# Designing an antibody Fv against a sesame pentatricopeptide repeat protein

A lone tyrosine is the only aromatic residue in this largely helical site, which otherwise mixes aliphatic, polar and charged side chains. The target is a pentatricopeptide repeat-containing protein from Sesamum, possibly a single domain of it.

Target sequence: MRELGLMRDLLSYNHVLGLYASDGRYKDAVATFDEMLKSLIKPDDSTFKSLGIILLKCGVPKNAIEKLELIRKEDTERGLQAWTSTLSSVIDMDDDVTDDDV

Starting Fv: VH: EVQLVESGGGLVQPGGSLRLSCAASGFSVSRNPIHWVRQAPGKGLEWVASIDPIVDDEYYADSVKGRFTISADTSKNTAYLQMNSLRAEDTAVYYCARLKFYIDGSGRKMRAYWGQGTLVTVSS VL: DIQMTQSPSSLSASVGDRVTITCRASQSINYLLAWYQQKPGKAPKLLIYSYNTLASGVPSRFSGSRSGTDFTLTISSLQPEDFATYYCQQDYLLPYTFGQGTKVEIK

Modelled complex:
């Protein structure tokens, strides 16, 4: 996809997110999630299932992912902040990549 | 440059208390889990405690549950290990560590950052 | 907690030998296993992560493999600087756990 220009609902965002996650395009998946939030589309359980797969592949411990989901179910705003922060930390848009590639 | 510097080790009597500090630079403790790992003289590595500040969760080895408390102070970019009811078997070098996981185009990447350790001796 | 059972506890080998160290997890940890090298008086050094990926700067004589919950670290031709203790560590569930270590001694 990404940015199809026709994404306006939850099902379309979840479909693209799932494709990016299954294809291993995790930065694109996180960007799709960010766009979903900017478009005021509320994520659902399917959204977070896809994001959980990404976090597990990135090395976030399984029980830490389970805690993120528990927080979201109890306090949506706090849960969303925790998920966004965790996703940002593992996708890392900054310089850490250069140390590994050299 | 990512660095972790432990301090606060020393000699303490059984039943006593001690607080270790892990001063971090090059990354924020507010977004990164910090781990404490210890190694008793002549023994292997033992994971002691972890803090995940994003979800406000702490994890402890069974050997220290109820006696040790891990915490972080974001204003000082420092993690702490409060050790209470110390026993002779808690004698060890204590390391703090940060594991950085992320994904690039070639897959999952990991870096491990360790301090140089601080010695805690629990003896009469 | 996930138990990591490492063997042997120690071994003696000559320069040039092939060395194999094994680590078994008490449950599935997926591919999420790291190997560390530690020399006396030093902090552990990451050698391998994700069971078979070499950390930066680690020589190609180090390799890792997996069969189910059994993991293997191999040193294809032992060098004098490889005298150390080696630990496996699972990073699948908190708390993380280490194997008990394997001391590699040069004959």
């Amino acid at each position: 996809m990404r940015e199809l220009g026709l994404m306006r609902d939850l099902l379309s965002y979840n479909h693209v997110l799932g494709l990016y996650a299954s294809d291993g395009r995790y930065k694109d998946a996180v960007a799709t999630f960010d766009e979903m939030l900017k478009s005021l589309i509320k994520p659902d359980d399917s959204t977070f299932k896809s994001l959980g797969i990404i976090l597990l592949k990135c090395g976030v411990p399984k029980n830490a992912i389970e805690k993120l989901e528990l927080i979201r179910k109890e306090d949506t705003e706090r849960g969303l902040q925790a998920w966004t922060s965790t996703l940002s930390s593992v996708i890392d848009m900054d310089d850490d990549v250069t140390d590994d590639d050299v | 440059e990512v660095q972790l510097v432990e301090s606060g080790g020393g000699l303490v009597q059984p039943g006593g208390s001690l607080r270790l500090s892990c001063a971090a630079s090059g990354f924020s403790v507010s977004r990164n889990p910090i781990h404490w790992v210890r190694q008793a003289p002549g023994k292997g590595l033992e994971w002691v405690a972890s803090i995940d500040p994003i979800v406000d969760d702490e994890y402890y080895a069974d050997s220290v549950k109820g006696r040790f408390t891990i915490s972080a102070d974001t204003s000082k970019n420092t993690a702490y290990l409060q050790m209470n009811s110390l026993r002779a078997e808690d004698t060890a070098v204590y390391y703090c560590a940060r594991l950085k996981f992320y994904i690039d185009g070639s897959g999952r990447k990991m870096r491990a950052y360790w301090g140089q350790g601080t010695l805690v001796t629990v003896s009469s | 907690d996930i138990q990591m059972t490492q063997s042997p506890s120690s071994l003696s080998a000559s320069v040039g030998d092939r060395v194999t160290i094994t680590c078994r997890a008490s449950q599935s940890i997926n591919y999420l296993l790291a190997w560390y090298q530690q020399k006396p008086g030093k902090a552990p050094k990451l050698l391998i992560y994700s069971y078979n990926t070499l950390a930066s700067g680690v020589p190609s004589r180090f390799s890792g493999s997996r069969s189910g919950t059994d993991f293997t670290l191999t040193i294809s031709s032992l060098q004098p600087e490889d005298f150390a203790t080696y630990y496996c560590q699972q990073d699948y569930l908190l708390p993380y756990t280490f194997g008990q270590g394997t001391k590699v001694e040069i004959k």

Every statement about binding derives from a prediction, and the structures too are computed rather than measured. Numbering is sequential along each chain. Antibody residues are marked heavy or light, and unmarked residues belong to the target. Each variant is compared with the baseline, the best design so far.

At the start, heavy CDR-H2 lies against K67, L68, I71, A82 and S85. Heavy CDR-H3 reaches Y26, C58, G59, S89, V90 and D96, while light CDR-L3 follows P61 to N63.

## Heavy R31H and Y102F, light L94T and Y96F

This variant is expected to be a weaker binder. Heavy H31 only grazes S89, heavy F102 meets M93, light T94 trades P61 packing for an extra hydrogen bond to N63, and light F96 stays on P61. Heavy I103 loses its backbone bond to V90, a possible cost that cannot be assigned to one mutation.

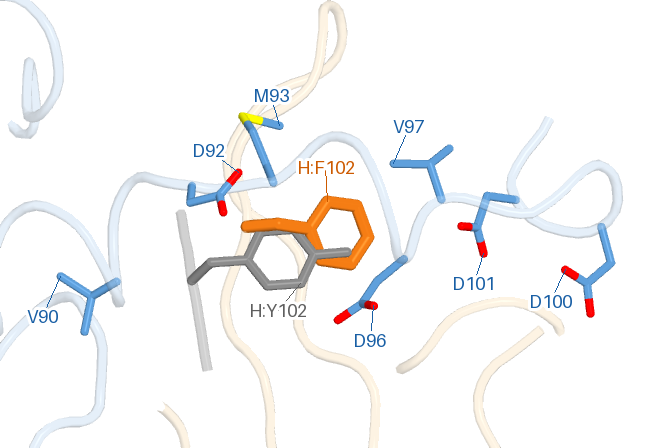
Heavy Y102F near target V90, D92 and M93, with the old side chain gray, the new one orange and the target blue. These views use one predicted model apiece and draw its polar contacts as dashes; the description keeps to bonds found in a majority of the models.

## Heavy V55I and D104F, light D91T and Y92E

Computed binding stays about level. Heavy I55 adds A64 to its contacts, and heavy F104 finds M93 and the target's tail. Light E92 gives up the tyrosine's packing on L56, so gains and losses may cancel. Light T91 remains marginal.

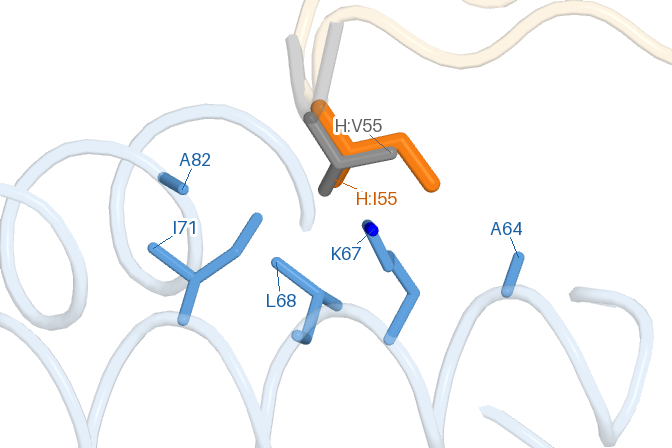
Heavy V55I beside target A64, K67, L68 and I71.

## Heavy V55I and K100R, light S56W

These mutations together are predicted to be helpful and form the new baseline. Heavy I55 again reaches A64. Heavy R100 exchanges the lysine's salt bridge with D96 for an added hydrogen bond to S89 and packing on V90. In CDR-L2, light W56 reaches D101 and V102, where serine had no steady contact. The pose shifts, and heavy R31 pairs with D92.

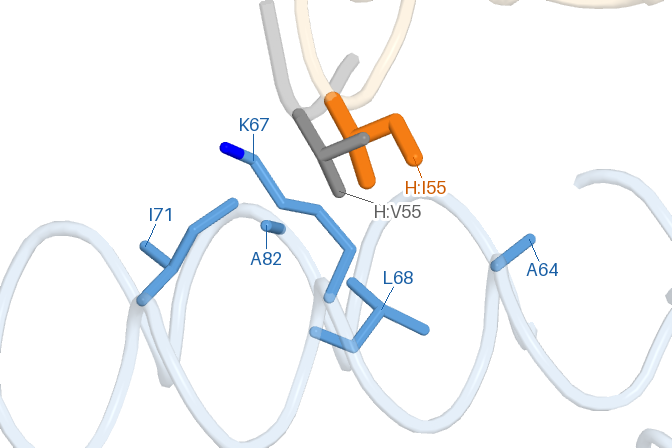
Heavy V55I among target A64, K67, L68 and I71.

## Light L93M

Light L93M is predicted to be harmless but no improvement, and is not kept. Methionine holds K62 and releases N63, suggesting some latitude at this CDR-L3 position.

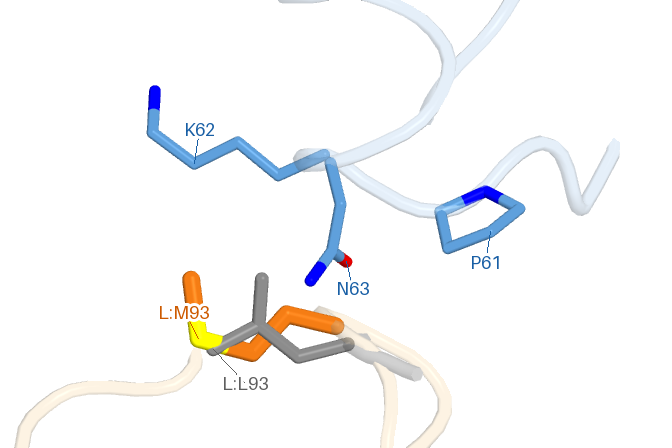
Light L93M alongside target P61, K62 and N63.

## Heavy Y102F, I103T and K109R, light L93M

Computed binding goes up, and the whole set is carried forward. Without the hydroxyl, heavy F102 loses a hydrogen bond to the V90 backbone but packs against Y26, C58, V90 and M93, a largely nonpolar patch suited to a phenyl ring. Heavy T103 and R109 contribute little direct contact, and light M93 rests on N63. The ring is a plausible contributor, although the same mutation was part of the first, weaker variant.

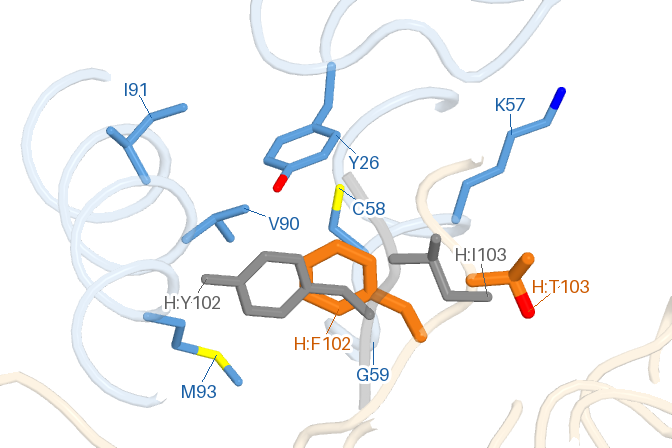
Heavy Y102F and I103T near target Y26, C58, V90 and M93.

## Light L94Y

With light L94Y, computed binding hardly moves, and the baseline stands. Tyrosine adds packing on N63 while preserving the P61 contact and the backbone bond to N63. The extra bulk apparently offers little.

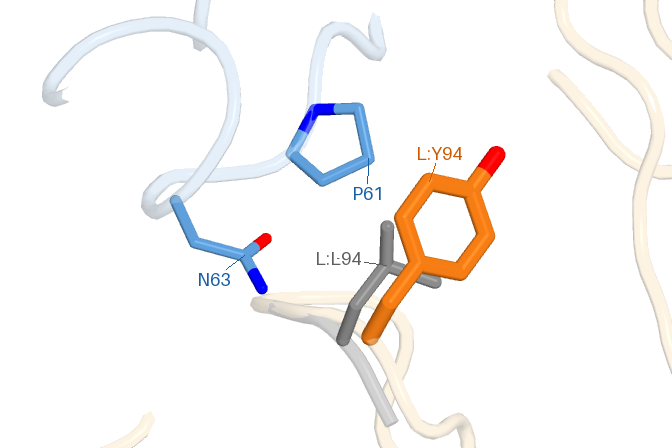
Light L94Y next to target P61 and N63.

## Light D91M

Light D91M is expected to give a stronger binder and joins the baseline. Neither side chain steadily touches the target, so contacts do not explain the gain. Removing a charge near the interface, or changing how CDR-L3 packs, might be responsible.

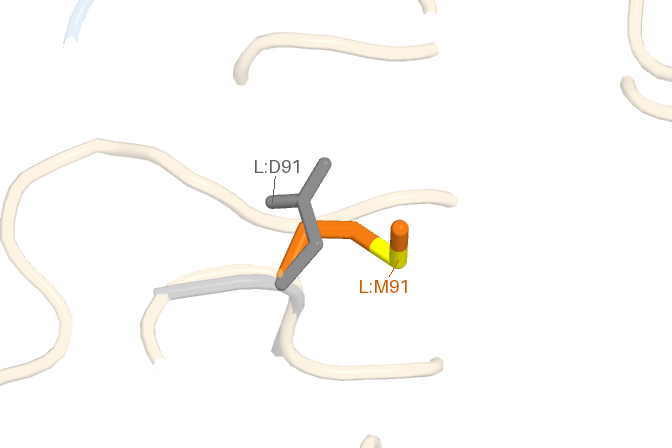
Light D91M, with no target residue close enough to be drawn.

## Light W56S

Computed binding goes down sharply with light W56S. The baseline tryptophan packs on D100, whereas serine makes no steady contact. The pose shifts, breaking the heavy R31 salt bridge with D92, the heavy R100 bond to S89 and the heavy F102 contact with Y26. This isolated reversion suggests that the large ring helps position the whole Fv.

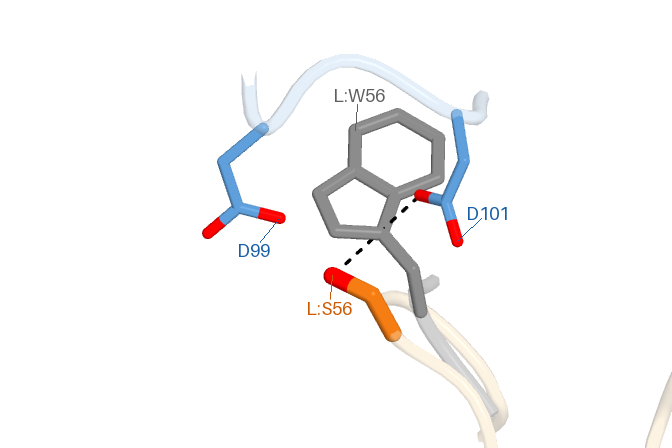
Light W56S near target D99 and D101, with the old binder laid onto the new pose.

## Heavy R108K

The mutation heavy R108K is predicted to be roughly neutral and is not adopted. Arginine hydrogen-bonds to Y26, pairs with D94 and packs on V97, and lysine keeps none of this. These CDR-H3 contacts therefore seem dispensable, at least while a positive charge remains.

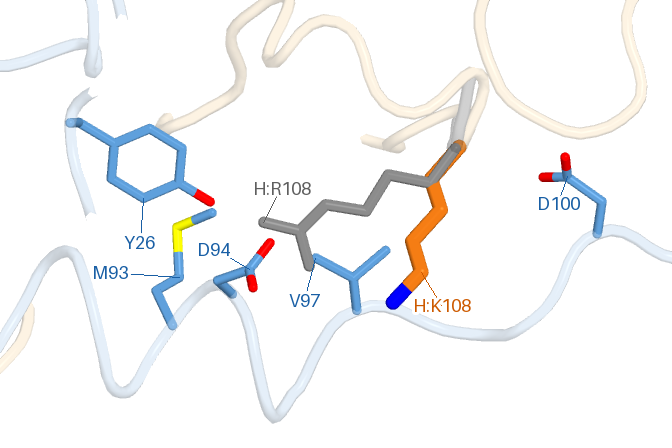
Heavy R108K near target Y26, D94 and V97.

## Heavy R31F and D104S, light L32R

A weaker binder is expected from this combination. Heavy S104 gains hydrogen bonds to Y26 and D94, and light R32 replaces packing on L56 with bonds to the L56 and G59 backbone. However, heavy F31 cannot form the D92 salt bridge, and heavy F102 loses M93. The new polar contacts apparently fail to compensate.

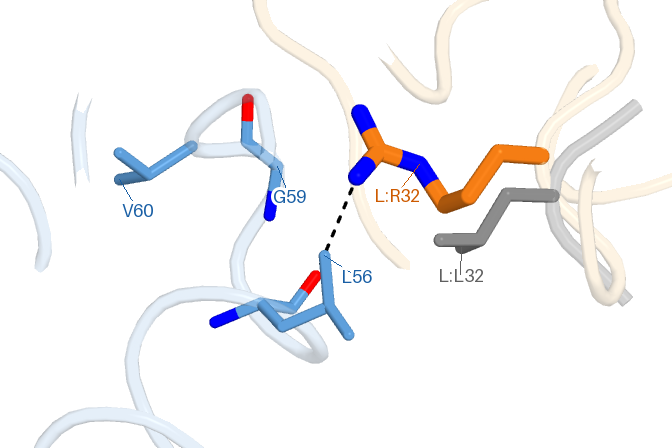
Light L32R beside target L56, G59 and V60.

## Heavy R100F, R108N and R109Y, light Y31N

These changes are predicted to be very harmful. Heavy F100 loses the arginine's contacts with G59, S89 and M93, while heavy N108 retains only Y26. Heavy Y109 and light N31 make no steady contact, and the pose shifts. Stripping arginines from a loop facing an aspartate-rich stretch may be part of the cost.

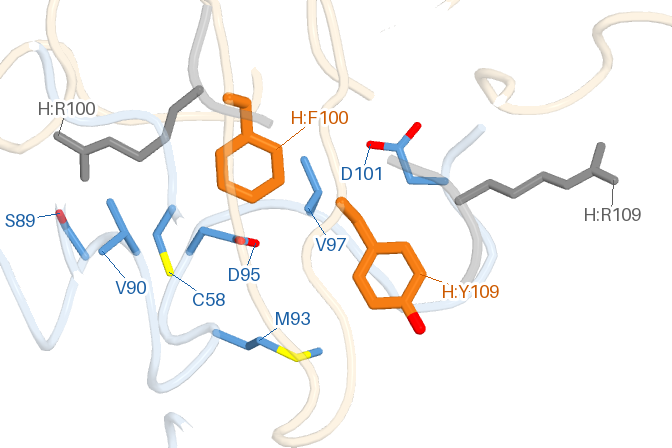
Heavy R100F and R109Y near target S89, V90, M93 and V97.

## Heavy R31K and F102M, light Y92E

Computed binding drops steeply. Heavy K31 preserves the D92 salt bridge, but heavy M102 lets go of K57 and V90 while picking up D94, and light E92 loses L56. Light Y92E also appeared in a neutral variant, so suspicion leans toward the missing heavy F102 ring, without proof.

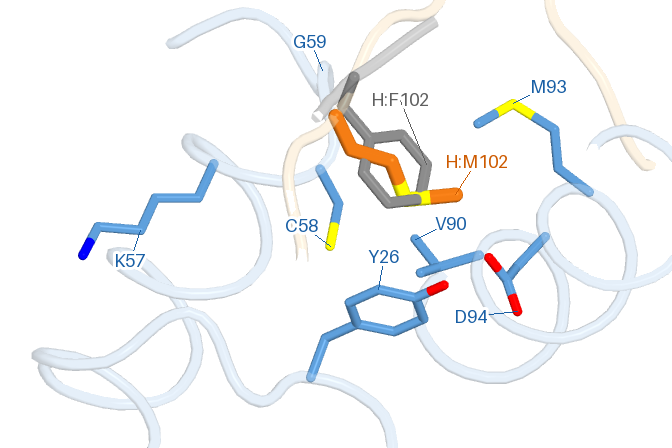
Heavy F102M among target Y26, K57, C58, V90 and M93.

## Heavy I54L and I55V, light W56S

The result is expected to be a much weaker binder. Heavy L54 moves from S85 to T86, heavy V55 falls short of I71, and light S56 only brushes the tail. The pose shifts, and heavy F102 leaves Y26 and V90. Light W56S alone causes a large predicted loss, so the CDR-H2 mutations cannot be judged here.

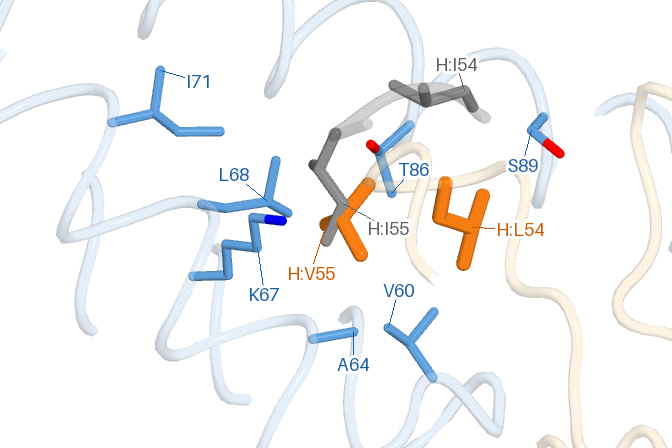
Heavy I55V and I54L near target A64, K67, L68, I71 and T86.

## Heavy R31N, R100M and F102M, light W56N

Here computed binding goes down by a wide margin. Heavy N31 forfeits the D92 salt bridge, heavy M100 and light N56 have no steady partners, and heavy M102 merely grazes V90. The pose shifts, plausibly because several anchors disappear at once.

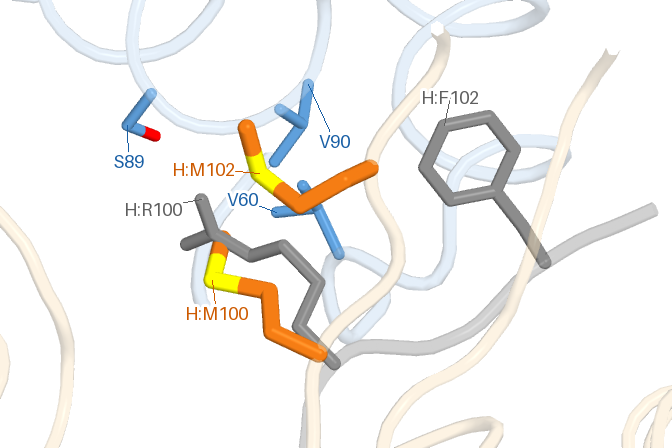
Heavy F102M and R100M near target V60, S89 and V90, with the old binder laid onto the new pose.

## Heavy R31H, I55T, D57E and R108N

This set is predicted to be strongly harmful. Heavy E57 gains a salt bridge with K67, but the smaller, polar heavy T55 loses the patch from A64 to I71. Heavy H31 touches S89 instead of pairing with D92, heavy N108 disengages, and the pose shifts. The new ion pair seems a poor exchange for these losses.

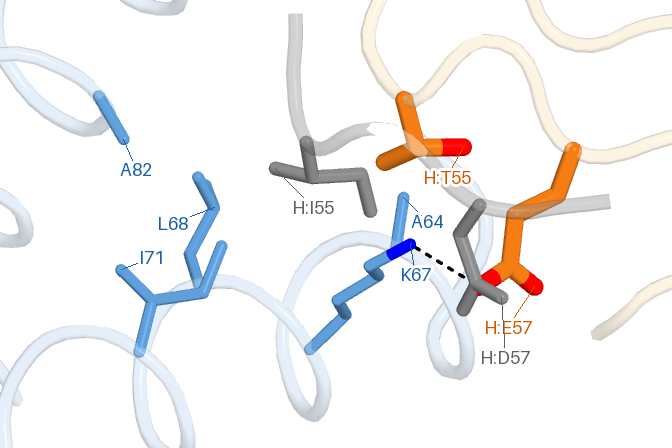
Heavy I55T and D57E beside target A64, K67, L68 and I71.

## Heavy R100L, F102Y and D104R, light L94Q

A far weaker binder is expected. Heavy L100 keeps only M93 and cannot hydrogen-bond through its side chain. Heavy Y102 barely reaches C58 and D94, heavy R104 leaves Y26, and light Q94 loses P61. The pose shifts, and the loosened CDR-H3 is a likely cause.

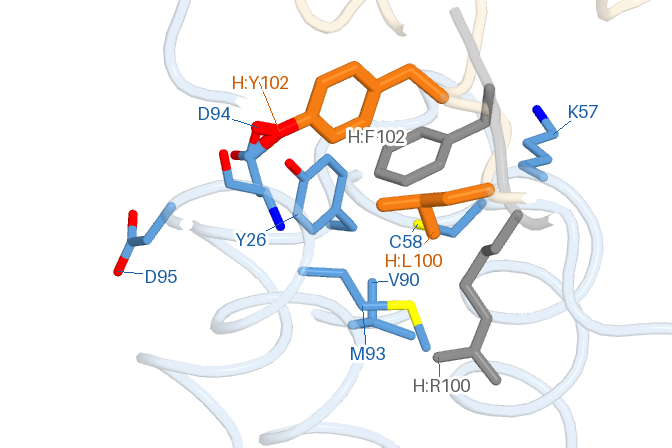
Heavy F102Y and R100L near target Y26, C58, V90 and M93.

## The best design and what the target wants

The best design is the baseline established by light D91M, and it is expected to bind far more strongly than the starting Fv. It carries heavy V55I, K100R, Y102F, I103T and K109R, with light S56W, D91M and L93M.

Final Fv: VH: EVQLVESGGGLVQPGGSLRLSCAASGFSVSRNPIHWVRQAPGKGLEWVASIDPIIDDEYYADSVKGRFTISADTSKNTAYLQMNSLRAEDTAVYYCARLRFFTDGSGRRMRAYWGQGTLVTVSS VL: DIQMTQSPSSLSASVGDRVTITCRASQSINYLLAWYQQKPGKAPKLLIYSYNTLAWGVPSRFSGSRSGTDFTLTISSLQPEDFATYYCQQMYMLPYTFGQGTKVEIK

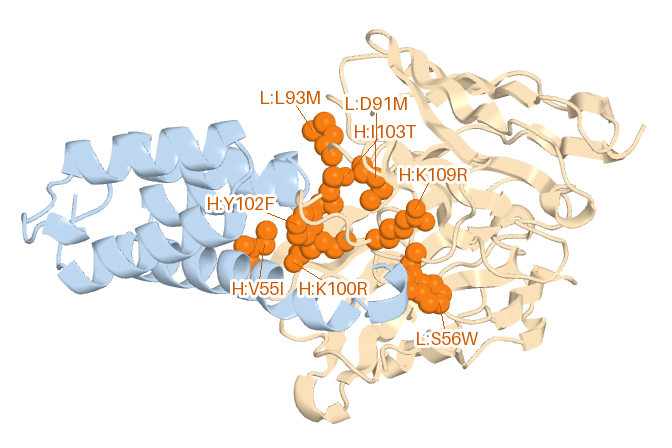
The final complex, with the target pale blue, the binder pale orange and side chains that differ from the start as orange spheres.

The predictions most clearly favor tryptophan at light 56, against the acidic tail, and methionine over aspartate at light 91. On evidence from combined mutations, they also favor phenylalanine at heavy 102 for the patch around Y26, C58, V90 and M93, and isoleucine at heavy 55 for A64, K67, L68 and I71. Arginine appears to suit heavy 100, beside S89, and a positive side chain at heavy 31 complements D92.

Light Y92 and L94 provide backbone hydrogen bonds to K62 and N63. There is room for leucine or methionine at light 93, leucine or tyrosine at light 94, and either arginine or lysine at heavy 108. The predictions argue against shrinking light W56, replacing heavy R100 with a nonpolar residue, or giving up hydrophobic packing for extra polar contacts.